Substitutions in a minibinder against archaeal GMP synthase subunit A

The target was subunit A of an archaeal glutamine-hydrolyzing GMP synthase. Its site combined a helix bearing histidine and arginine side chains with neighboring loops and strands rich in aromatic residues.

Target sequence: MRELKILVVNNYGQFCHLIHRAVRDLDMDTKIIPNVTPIEDILAEEPDGLILSGGPEMERAGLCFDYVREIDIPILGICLGHQAIALAYGGHVHSGKKGGYAEIEIEVIEEDDILRGLGPKITVWASHADEVAILPEGFIHLARSDICEIEAMRHPTKPIYGVQWHPEVSHTKKGDELLTNFFEVCDRY

Starting binder, 85 residues: MSEEELVELILFLFEYLDQGEIVEILMDAGFSPEELKKLFSKAYIKYFKKHYPNISEKNFKILIEMQMDDLAETIEEYKEEQRRR

Modelled complex:
Amino acid sequence: MRELKILVVNNYGQFCHLIHRAVRDLDMDTKIIPNVTPIEDILAEEPDGLILSGGPEMERAGLCFDYVREIDIPILGICLGHQAIALAYGGHVHSGKKGGYAEIEIEVIEEDDILRGLGPKITVWASHADEVAILPEGFIHLARSDICEIEAMRHPTKPIYGVQWHPEVSHTKKGDELLTNFFEVCDRY
Amino acid sequence: MSEEELVELILFLFEYLDQGEIVEILMDAGFSPEELKKLFSKAYIKYFKKHYPNISEKNFKILIEMQMDDLAETIEEYKEEQRRR
């Protein structure tokens, strides 16, 4: 796999720098950009993929809705980024009754692309108060857990993926494998 | 600046900068690794209690430990970069 250019969009989550570190340590050309970076400036960088970080508040997701709808390269949304993708495509997000602040077990429903080789179950770190309650129409349901039904999803035709857990943190098993699977999507696109 | 004022500055900077940028600014200003660990510990406690008010005590301690381990790695990366200059 060639060295890809992966831009990490900062939604002000406390793990954004861990995303950057993980991507860099997997030998990719990467930097963190503000979530208010104009689309034309993103395209001028000629990135191979975007990763949307987690964050504390959807109100501070900046231009992520526009990125997801308008930018035609692979996109991976993590935690709040996953929820932003769902909202951008007509899904729903609500406050999770149980909250996800622990090591949890993910059941892989579909190993399509980013979850290839990770099933049938993986242990991950979850750190979220909100969750995707309604999958956007046509999206493919990739994973679930006992605390969150929609742990992972993808767009039916575009290379747009979301995961509710944190592949970038040390308590998540196989986080690097998930990121590498996403890079394979970027490399083929 | 007092310790409390520095903790509030770090909390403010969390809204605009990543951890690496904050570490660089403070270490360039002369703060030691030990001082940063103390300040960031207090800042993370305040930050996560505000943003995750329903977190269990056990999981809160794990989350803080993860952030402090990550901070230690960020400080080492800063030191390596400075040795190359």
């Amino acid at each position: 796999m060639r060295e890809l250019k992966i831009l990490v969009v900062n939604n002000y989550g406390q793990f954004c720098h861990l995303i950057h570190r993980a991507v860099r340590d997997l030998d990719m050309d990467t930097k963190i950009i503000p979530n208010v970076t104009p689309i034309e400036d993103i395209l001028a960088e000629e990135p191979d993929g975007l990763i949307l970080s987690g964050g504390p508040e959807m109100e501070r997701a900046g231009l992520c809705f526009d990125y997801v709808r308008e930018i035609d390269i692979p996109i991976l949304g993590i935690c709040l980024g996953h929820q932003a993708i769902a909202l951008a495509y007509g899904g729903h997000v609500h406050s999770g009754k149980k909250g996800g602040y622990a090591e949890i077990e993910i059941e892989v429903i579909e190993e399509d692309d980013i979850l290839r080789g990770l099933g049938p179950k993986i242990t991950v770190w979850a750190s979220h108060a909100d969750e995707v309650a309604i999958l956007p129409e046509g999206f493919i349901h990739l994973a679930r857990s006992d605390i969150c039904e929609i742990e992972a999803m993808r767009h039916p035709t575009k290379p747009i993926y979301g995961v509710q857990w944190h592949p970038e943190v040390s308590h998540t098993k196989k986080g690097d494998e998930l990121l590498t699977n996403f890079f394979e999507v970027c490399d083929r696109y | 600046m007092s310790e409390e004022e520095l903790v509030e500055l770090i909390l403010f900077l969390f809204e605009y900068l990543d951890q690496g940028e904050i570490v660089e600014i403070l270490m360039d200003a002369g703060f030691s690794p030990e001082e940063l660990k103390k300040l960031f510990s207090k800042a993370y406690i305040k930050y996560f209690k505000k943003h995750y008010p329903n977190i269990s005590e056990k999981n809160f301690k794990i989350l803080i430990e993860m952030q402090m381990d990550d901070l230690a790695e960020t400080i080492e990366e800063y030191k390596e970069e400075q040795r190359r200059r």

All structures and binding outcomes here were computed, and none was measured.

Candidate 1 combined p.Met66Ala and p.Glu73Asp in the binder's fourth helix, and was predicted to harm binding. Met66 had rested against target Phe15, Trp125, Val169 and His171, while Glu73 formed a salt bridge with target Arg21. No reliable complex emerged. The shorter side chains may have cost nonpolar contact and reach, but their effects were not separated. The starting binder remained the working design.

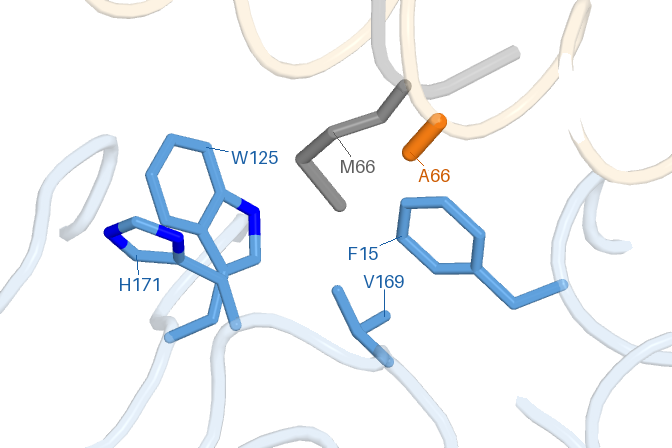
The p.Met66Ala substitution, with the old side chain in gray, the new one in orange, and target Phe15, Trp125, Val169 and His171 in blue. Only one of the repeated predictions is pictured each time, with dashes for its possible hydrogen bonds; the text follows the consensus of the predictions, so the two can differ.

Candidate 2 carried p.His51Glu in the third helix and p.Glu77Phe in the fourth; per the model, it probably impaired recognition. His51 had touched target Pro56, and Glu77 had paired with target Arg21 and Arg24. Phenylalanine cannot form those salt bridges, a plausible cost, although the binder's placement was too uncertain to show new contacts.

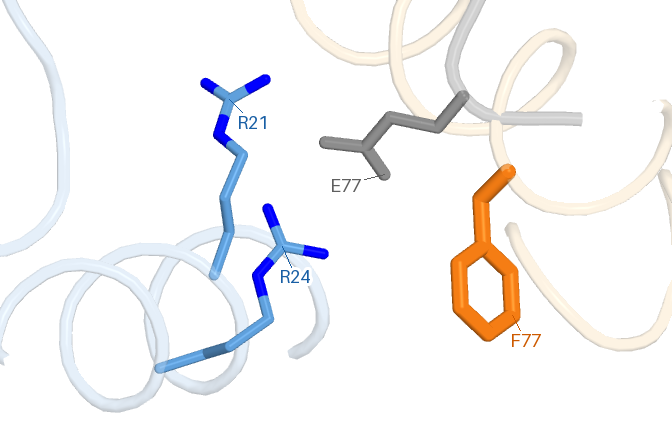
The p.Glu77Phe substitution beside target Arg21 and Arg24.

Candidate 3 placed p.Thr74Lys in the fourth helix; predicted affinity fell far below that of the working design. Thr74 had hydrogen-bonded to target Arg21. The variant had no dependable bound structure, so repulsion between the new lysine and the target's arginines was only an inference.

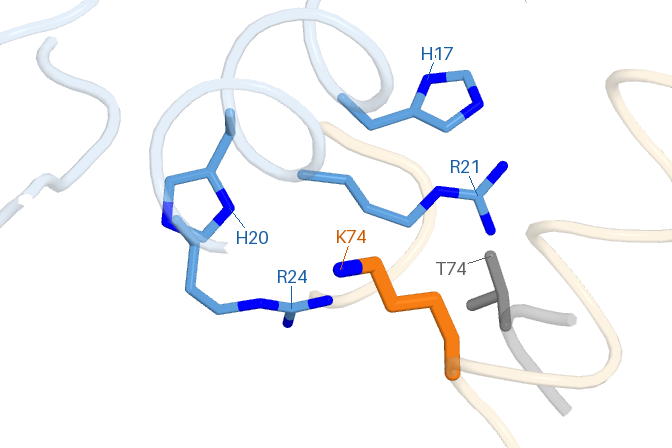
The p.Thr74Lys substitution with target His17, His20, Arg21 and Arg24.

Candidate 4, p.Glu15Lys in the first helix with p.Gln19Ile in the second, was expected to leave binding about as it was. Lys15 kept a backbone hydrogen bond to target Arg60 but lost the salt bridge and packing. Ile19 still touched target His17, without glutamine's hydrogen bond. Those polar interactions appeared dispensable, but the pair was not retained.

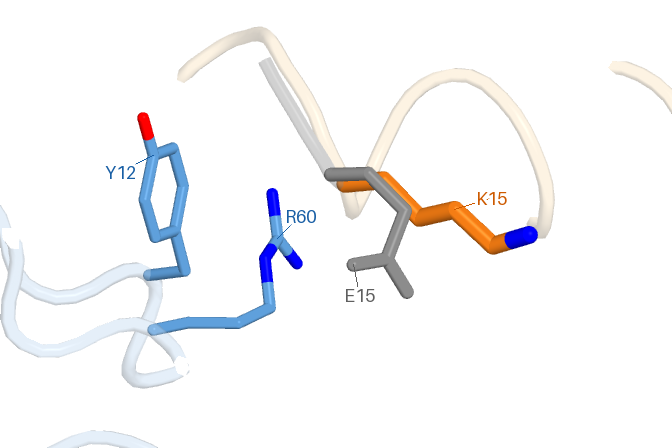
The p.Glu15Lys substitution near target Tyr12 and Arg60.

Candidate 5 joined p.Glu15Lys to p.His51Tyr, and was predicted to benefit binding. Tyr51 kept the contact with target Pro56 and added packing and a hydrogen bond with target Glu57, while binder Tyr47 also reached that proline. Lys15 again held the backbone bond to target Arg60. Tyrosine's longer reach and hydroxyl offered a likely explanation, though that substitution was not tested alone. Both entered the working design.

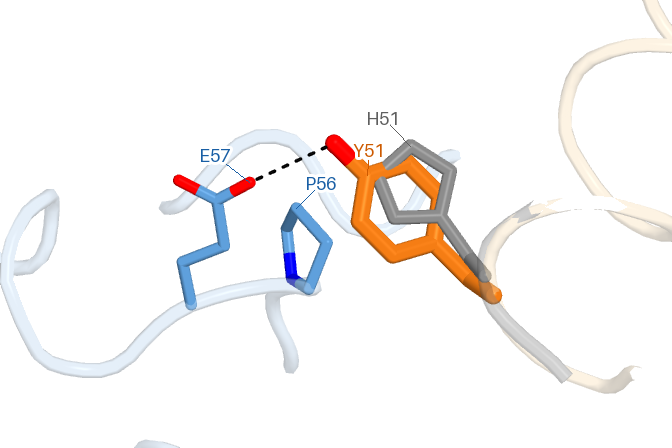
The p.His51Tyr substitution beside target Pro56 and Glu57.

Candidate 6 carried p.Phe14Val in the first helix and p.Tyr44Asn in the third, and in the model probably impaired recognition. Both rings had lain against target Gln14. Val14 only grazed target Tyr12, and Asn44 made no lasting contact. A new hydrogen bond from binder Tyr52 to target Gln14 apparently could not replace the aromatic packing.

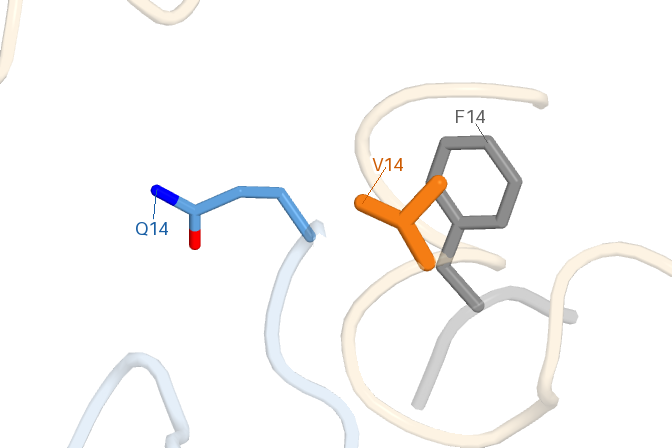
The p.Phe14Val substitution beside target Gln14.

Candidate 7 introduced p.Tyr51Pro and p.Met66Glu; computed affinity decreased relative to the working design. The binder shifted, and position 51 exchanged target Pro56 and Glu57 for Tyr101. Position 66 left target Trp125, Val169 and His171 for Leu18 and Ser170, hydrogen-bonding to the serine. Either proline in a helix or a charge at a largely nonpolar patch could have been responsible.

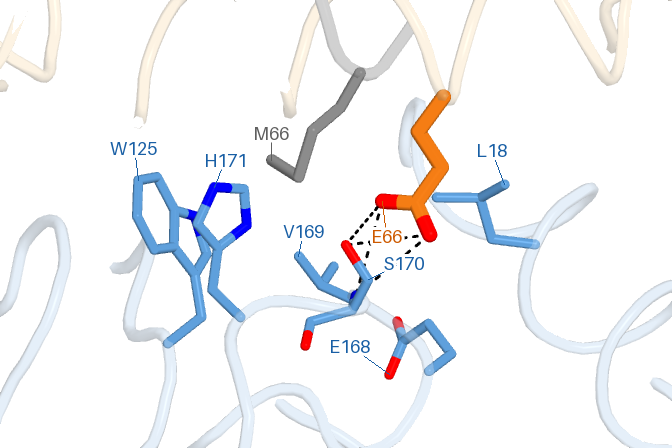
The p.Met66Glu substitution among target Leu18, Trp125, Val169, Ser170 and His171.

Candidate 8, p.Met66Ile alone, was expected to improve binding. Ile66 stayed against target Trp125 and His171 but gave up Val169. Binder Gln67 gained a hydrogen bond to target His17, while binder Tyr47 left target Pro56. A less flexible hydrophobic side chain may have seated the fourth helix better. The substitution was carried forward.

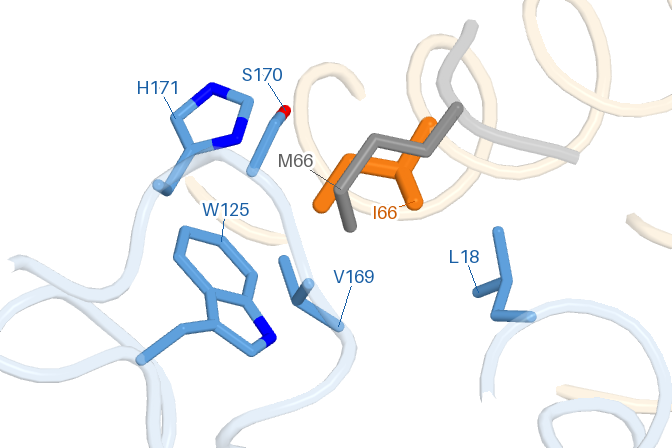
The p.Met66Ile substitution among target Leu18, Trp125, Val169, Ser170 and His171.

Candidate 9, p.Tyr51Leu, was predicted to be very harmful to binding. Leucine made no persistent contact where tyrosine had engaged target Pro56 and Glu57. Binder Tyr47 also lost target Tyr12 and Gly13. This single change suggested that hydrophobicity was insufficient at position 51, and that the ring, its hydroxyl or both mattered.

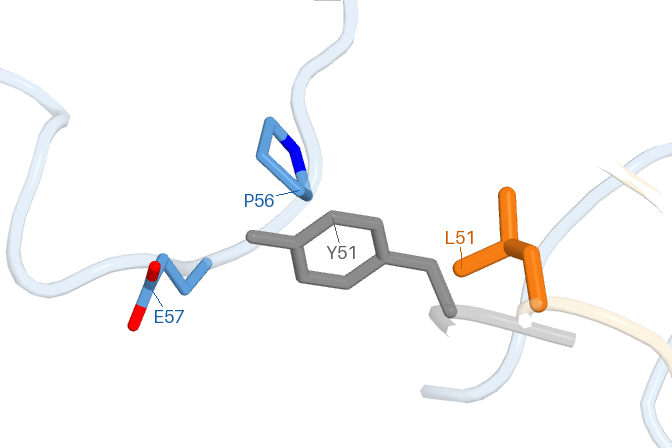
The p.Tyr51Leu substitution beside target Pro56 and Glu57.

Candidate 10 combined p.Phe48Ser in the third helix with p.Glu77Tyr; per the model, it probably impaired recognition severely. Phe48 had leaned on target Phe15, whereas serine found no steady partner. Tyr77 touched and hydrogen-bonded to target Arg24, but the salt bridges to target Arg21 and Arg24 were gone. Lost packing and lost charge pairing could each have contributed.

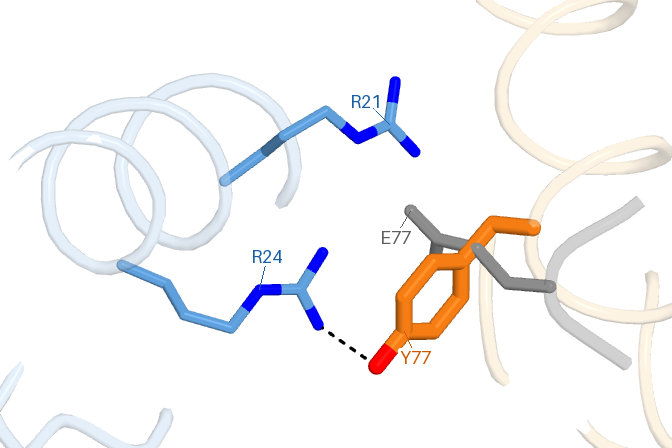
The p.Glu77Tyr substitution beside target Arg21 and Arg24.

Candidate 11 placed p.Asn59Ile and p.Asp70Met in the fourth helix; predicted affinity dropped sharply relative to the working design. Asn59 had touched target Ala102. Asp70 had contacted target Leu18, hydrogen-bonded to target His17 and formed a salt bridge with target Arg21. Removing the acid was a plausible cause, but no trustworthy complex was available to check it.

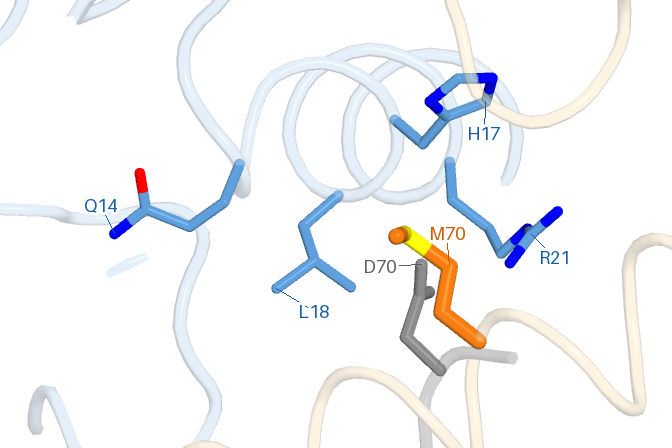
The p.Asp70Met substitution with target Gln14, His17, Leu18 and Arg21.

Candidate 12, p.Asp18Val in the loop after the first helix with p.Ile62Lys in the fourth helix, was expected to weaken binding greatly. Position 18 moved from target Ile32 to Cys16. Lys62 kept target Trp125 and gained a salt bridge to target Glu103, but lost target His171. Binder Tyr51 also lost its hydrogen bond to target Glu57. The new charge pair seemingly did not offset these disruptions.

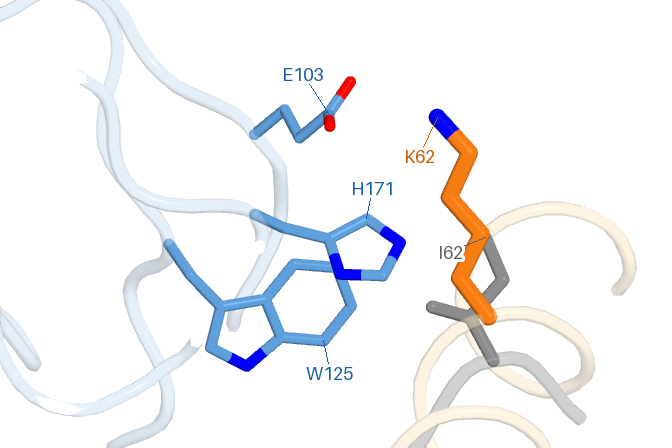
The p.Ile62Lys substitution with target Glu103, Trp125 and His171.

Candidate 13 paired p.Tyr47Leu in the third helix with p.Tyr52Ser in the following loop, and was predicted to harm binding greatly. Tyr47 had hydrogen-bonded to the backbone of target Tyr12 and covered target Gly13 and Gln14; leucine maintained none of this. Ser52 still touched target Tyr101 but lost the packing and backbone hydrogen bond at target Ser127. The replacements probably lacked tyrosine's reach into these loops.

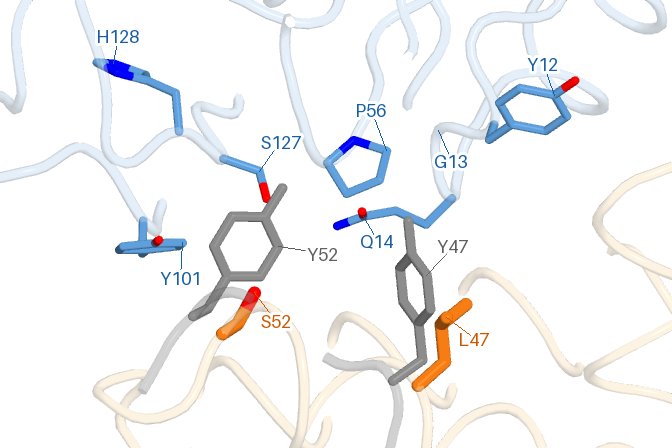
The p.Tyr52Ser and p.Tyr47Leu substitutions with target Tyr12, Gly13, Gln14, Tyr101 and Ser127.

Candidate 14 carried p.Ile55Tyr, in the loop before the fourth helix, and p.Asp70Glu; per the model, it probably enhanced recognition greatly. Ile55 had touched only target Tyr101. Tyr55 also lay against target Ala102 and Trp125, and hydrogen-bonded to target Trp125, Ser127 and the backbone of Ala126. Binder Asn54 now met target Tyr101 too. Glu70 kept the salt bridge to target Arg21 and added packing against it, while still touching target His17 and Leu18 without the histidine hydrogen bond. A polar ring seemed suited to the first patch and a longer acid to the second, but the credit could not be divided. Both joined the working design.

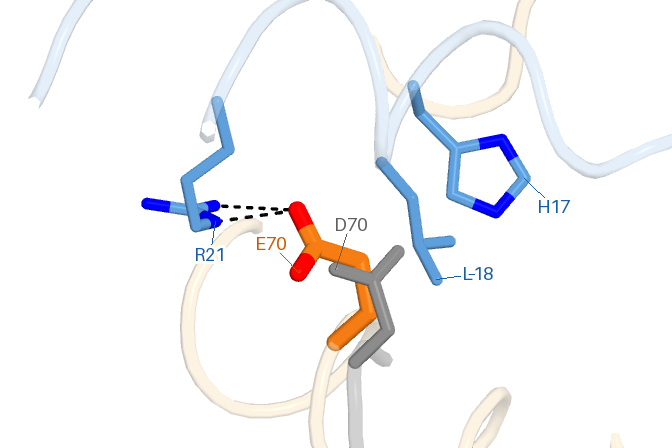
The p.Asp70Glu substitution with target His17, Leu18 and Arg21.

Candidate 15 introduced p.Tyr16Leu in the first helix and p.Glu70Phe; computed affinity fell far below that of the working design. Tyr16 had only brushed target Tyr12, whereas Glu70 had engaged target His17, Leu18 and Arg21. The binder could no longer be placed reliably. Suspicion again fell on removing the acid, though that change was not isolated.

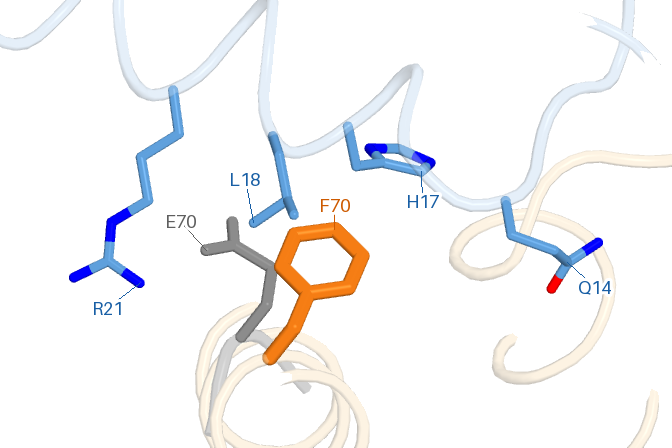
The p.Glu70Phe substitution with target Gln14, His17, Leu18 and Arg21.

Candidate 16, p.Tyr16Trp with p.Leu17Phe in the adjoining loop, was expected to leave binding essentially unchanged. Trp16 skimmed target Tyr12, as tyrosine had, and also target Arg60. Phe17, like leucine, scarcely reached target Asn10 and Tyr12. Larger rings seemed to add little at this rim and were not kept.

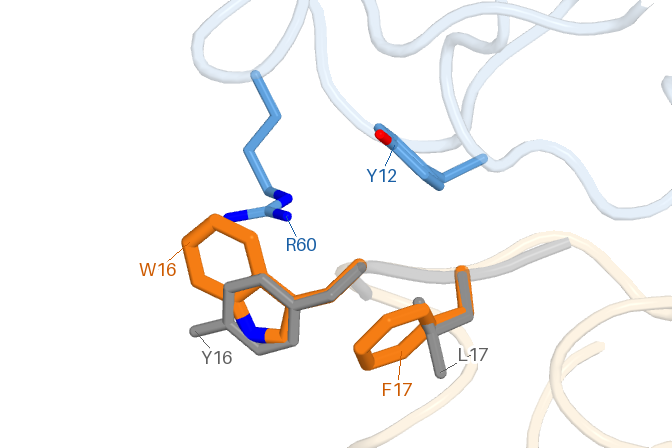
The p.Leu17Phe and p.Tyr16Trp substitutions near target Tyr12 and Arg60.

Candidate 17, p.Phe48Leu, was predicted to be very harmful to binding. Leu48 retained target Gln14 but lost target Phe15, and binder Phe14 and Tyr44 lost their contacts with that glutamine. The ring at position 48 therefore appeared to supply aromatic packing and to support its neighbors.

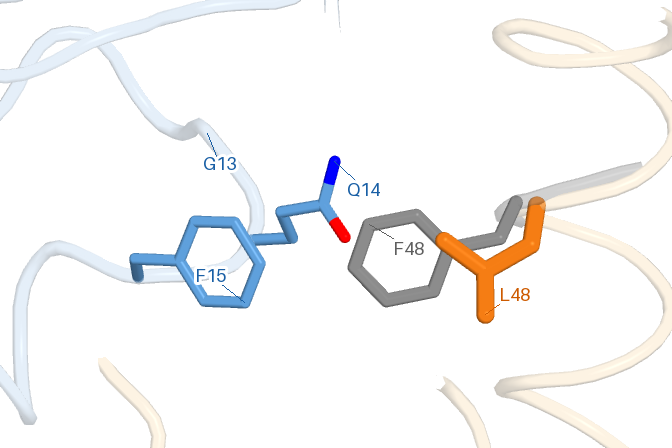
The p.Phe48Leu substitution with target Gly13, Gln14 and Phe15.

The best design was candidate 14, which carried p.Glu15Lys, p.His51Tyr, p.Ile55Tyr, p.Met66Ile and p.Asp70Glu. Its interface was modelled with confidence, and its predicted binding was far better than that of the starting binder.

Final sequence: MSEEELVELILFLFKYLDQGEIVEILMDAGFSPEELKKLFSKAYIKYFKKYYPNYSEKNFKILIEIQMDELAETIEEYKEEQRRR

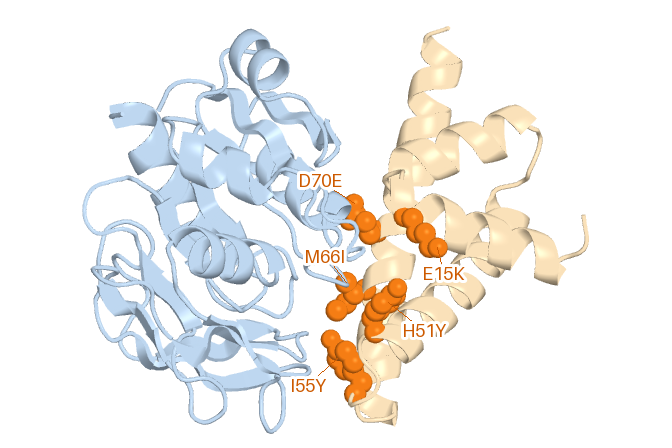
The whole final complex, with the target in pale blue, the binder in pale orange and side chains that differ from the start as orange spheres.

Overall, the predictions favored aromatic binder residues against the target's loops. Single substitutions supported Phe48 against target Phe15, and Tyr51 against target Pro56 and Glu57. Paired substitutions pointed to Phe14, Tyr44 and Tyr47 around target Gln14, and to Tyr52 and Tyr55 near target Tyr101 and Ser127. Along the binder's fourth helix, they favored isoleucine at 66, and less certainly at 62, against target Trp125 and His171. Facing the target's arginines, the preferred set was glutamate at 70 and 77 with threonine at 74. The predictions argued against leucine at 48 or 51 and lysine at 74. On paired evidence, they also disfavored trimming the other interface rings, putting charge at 62 or 66, and removing the acids at 70 or 77.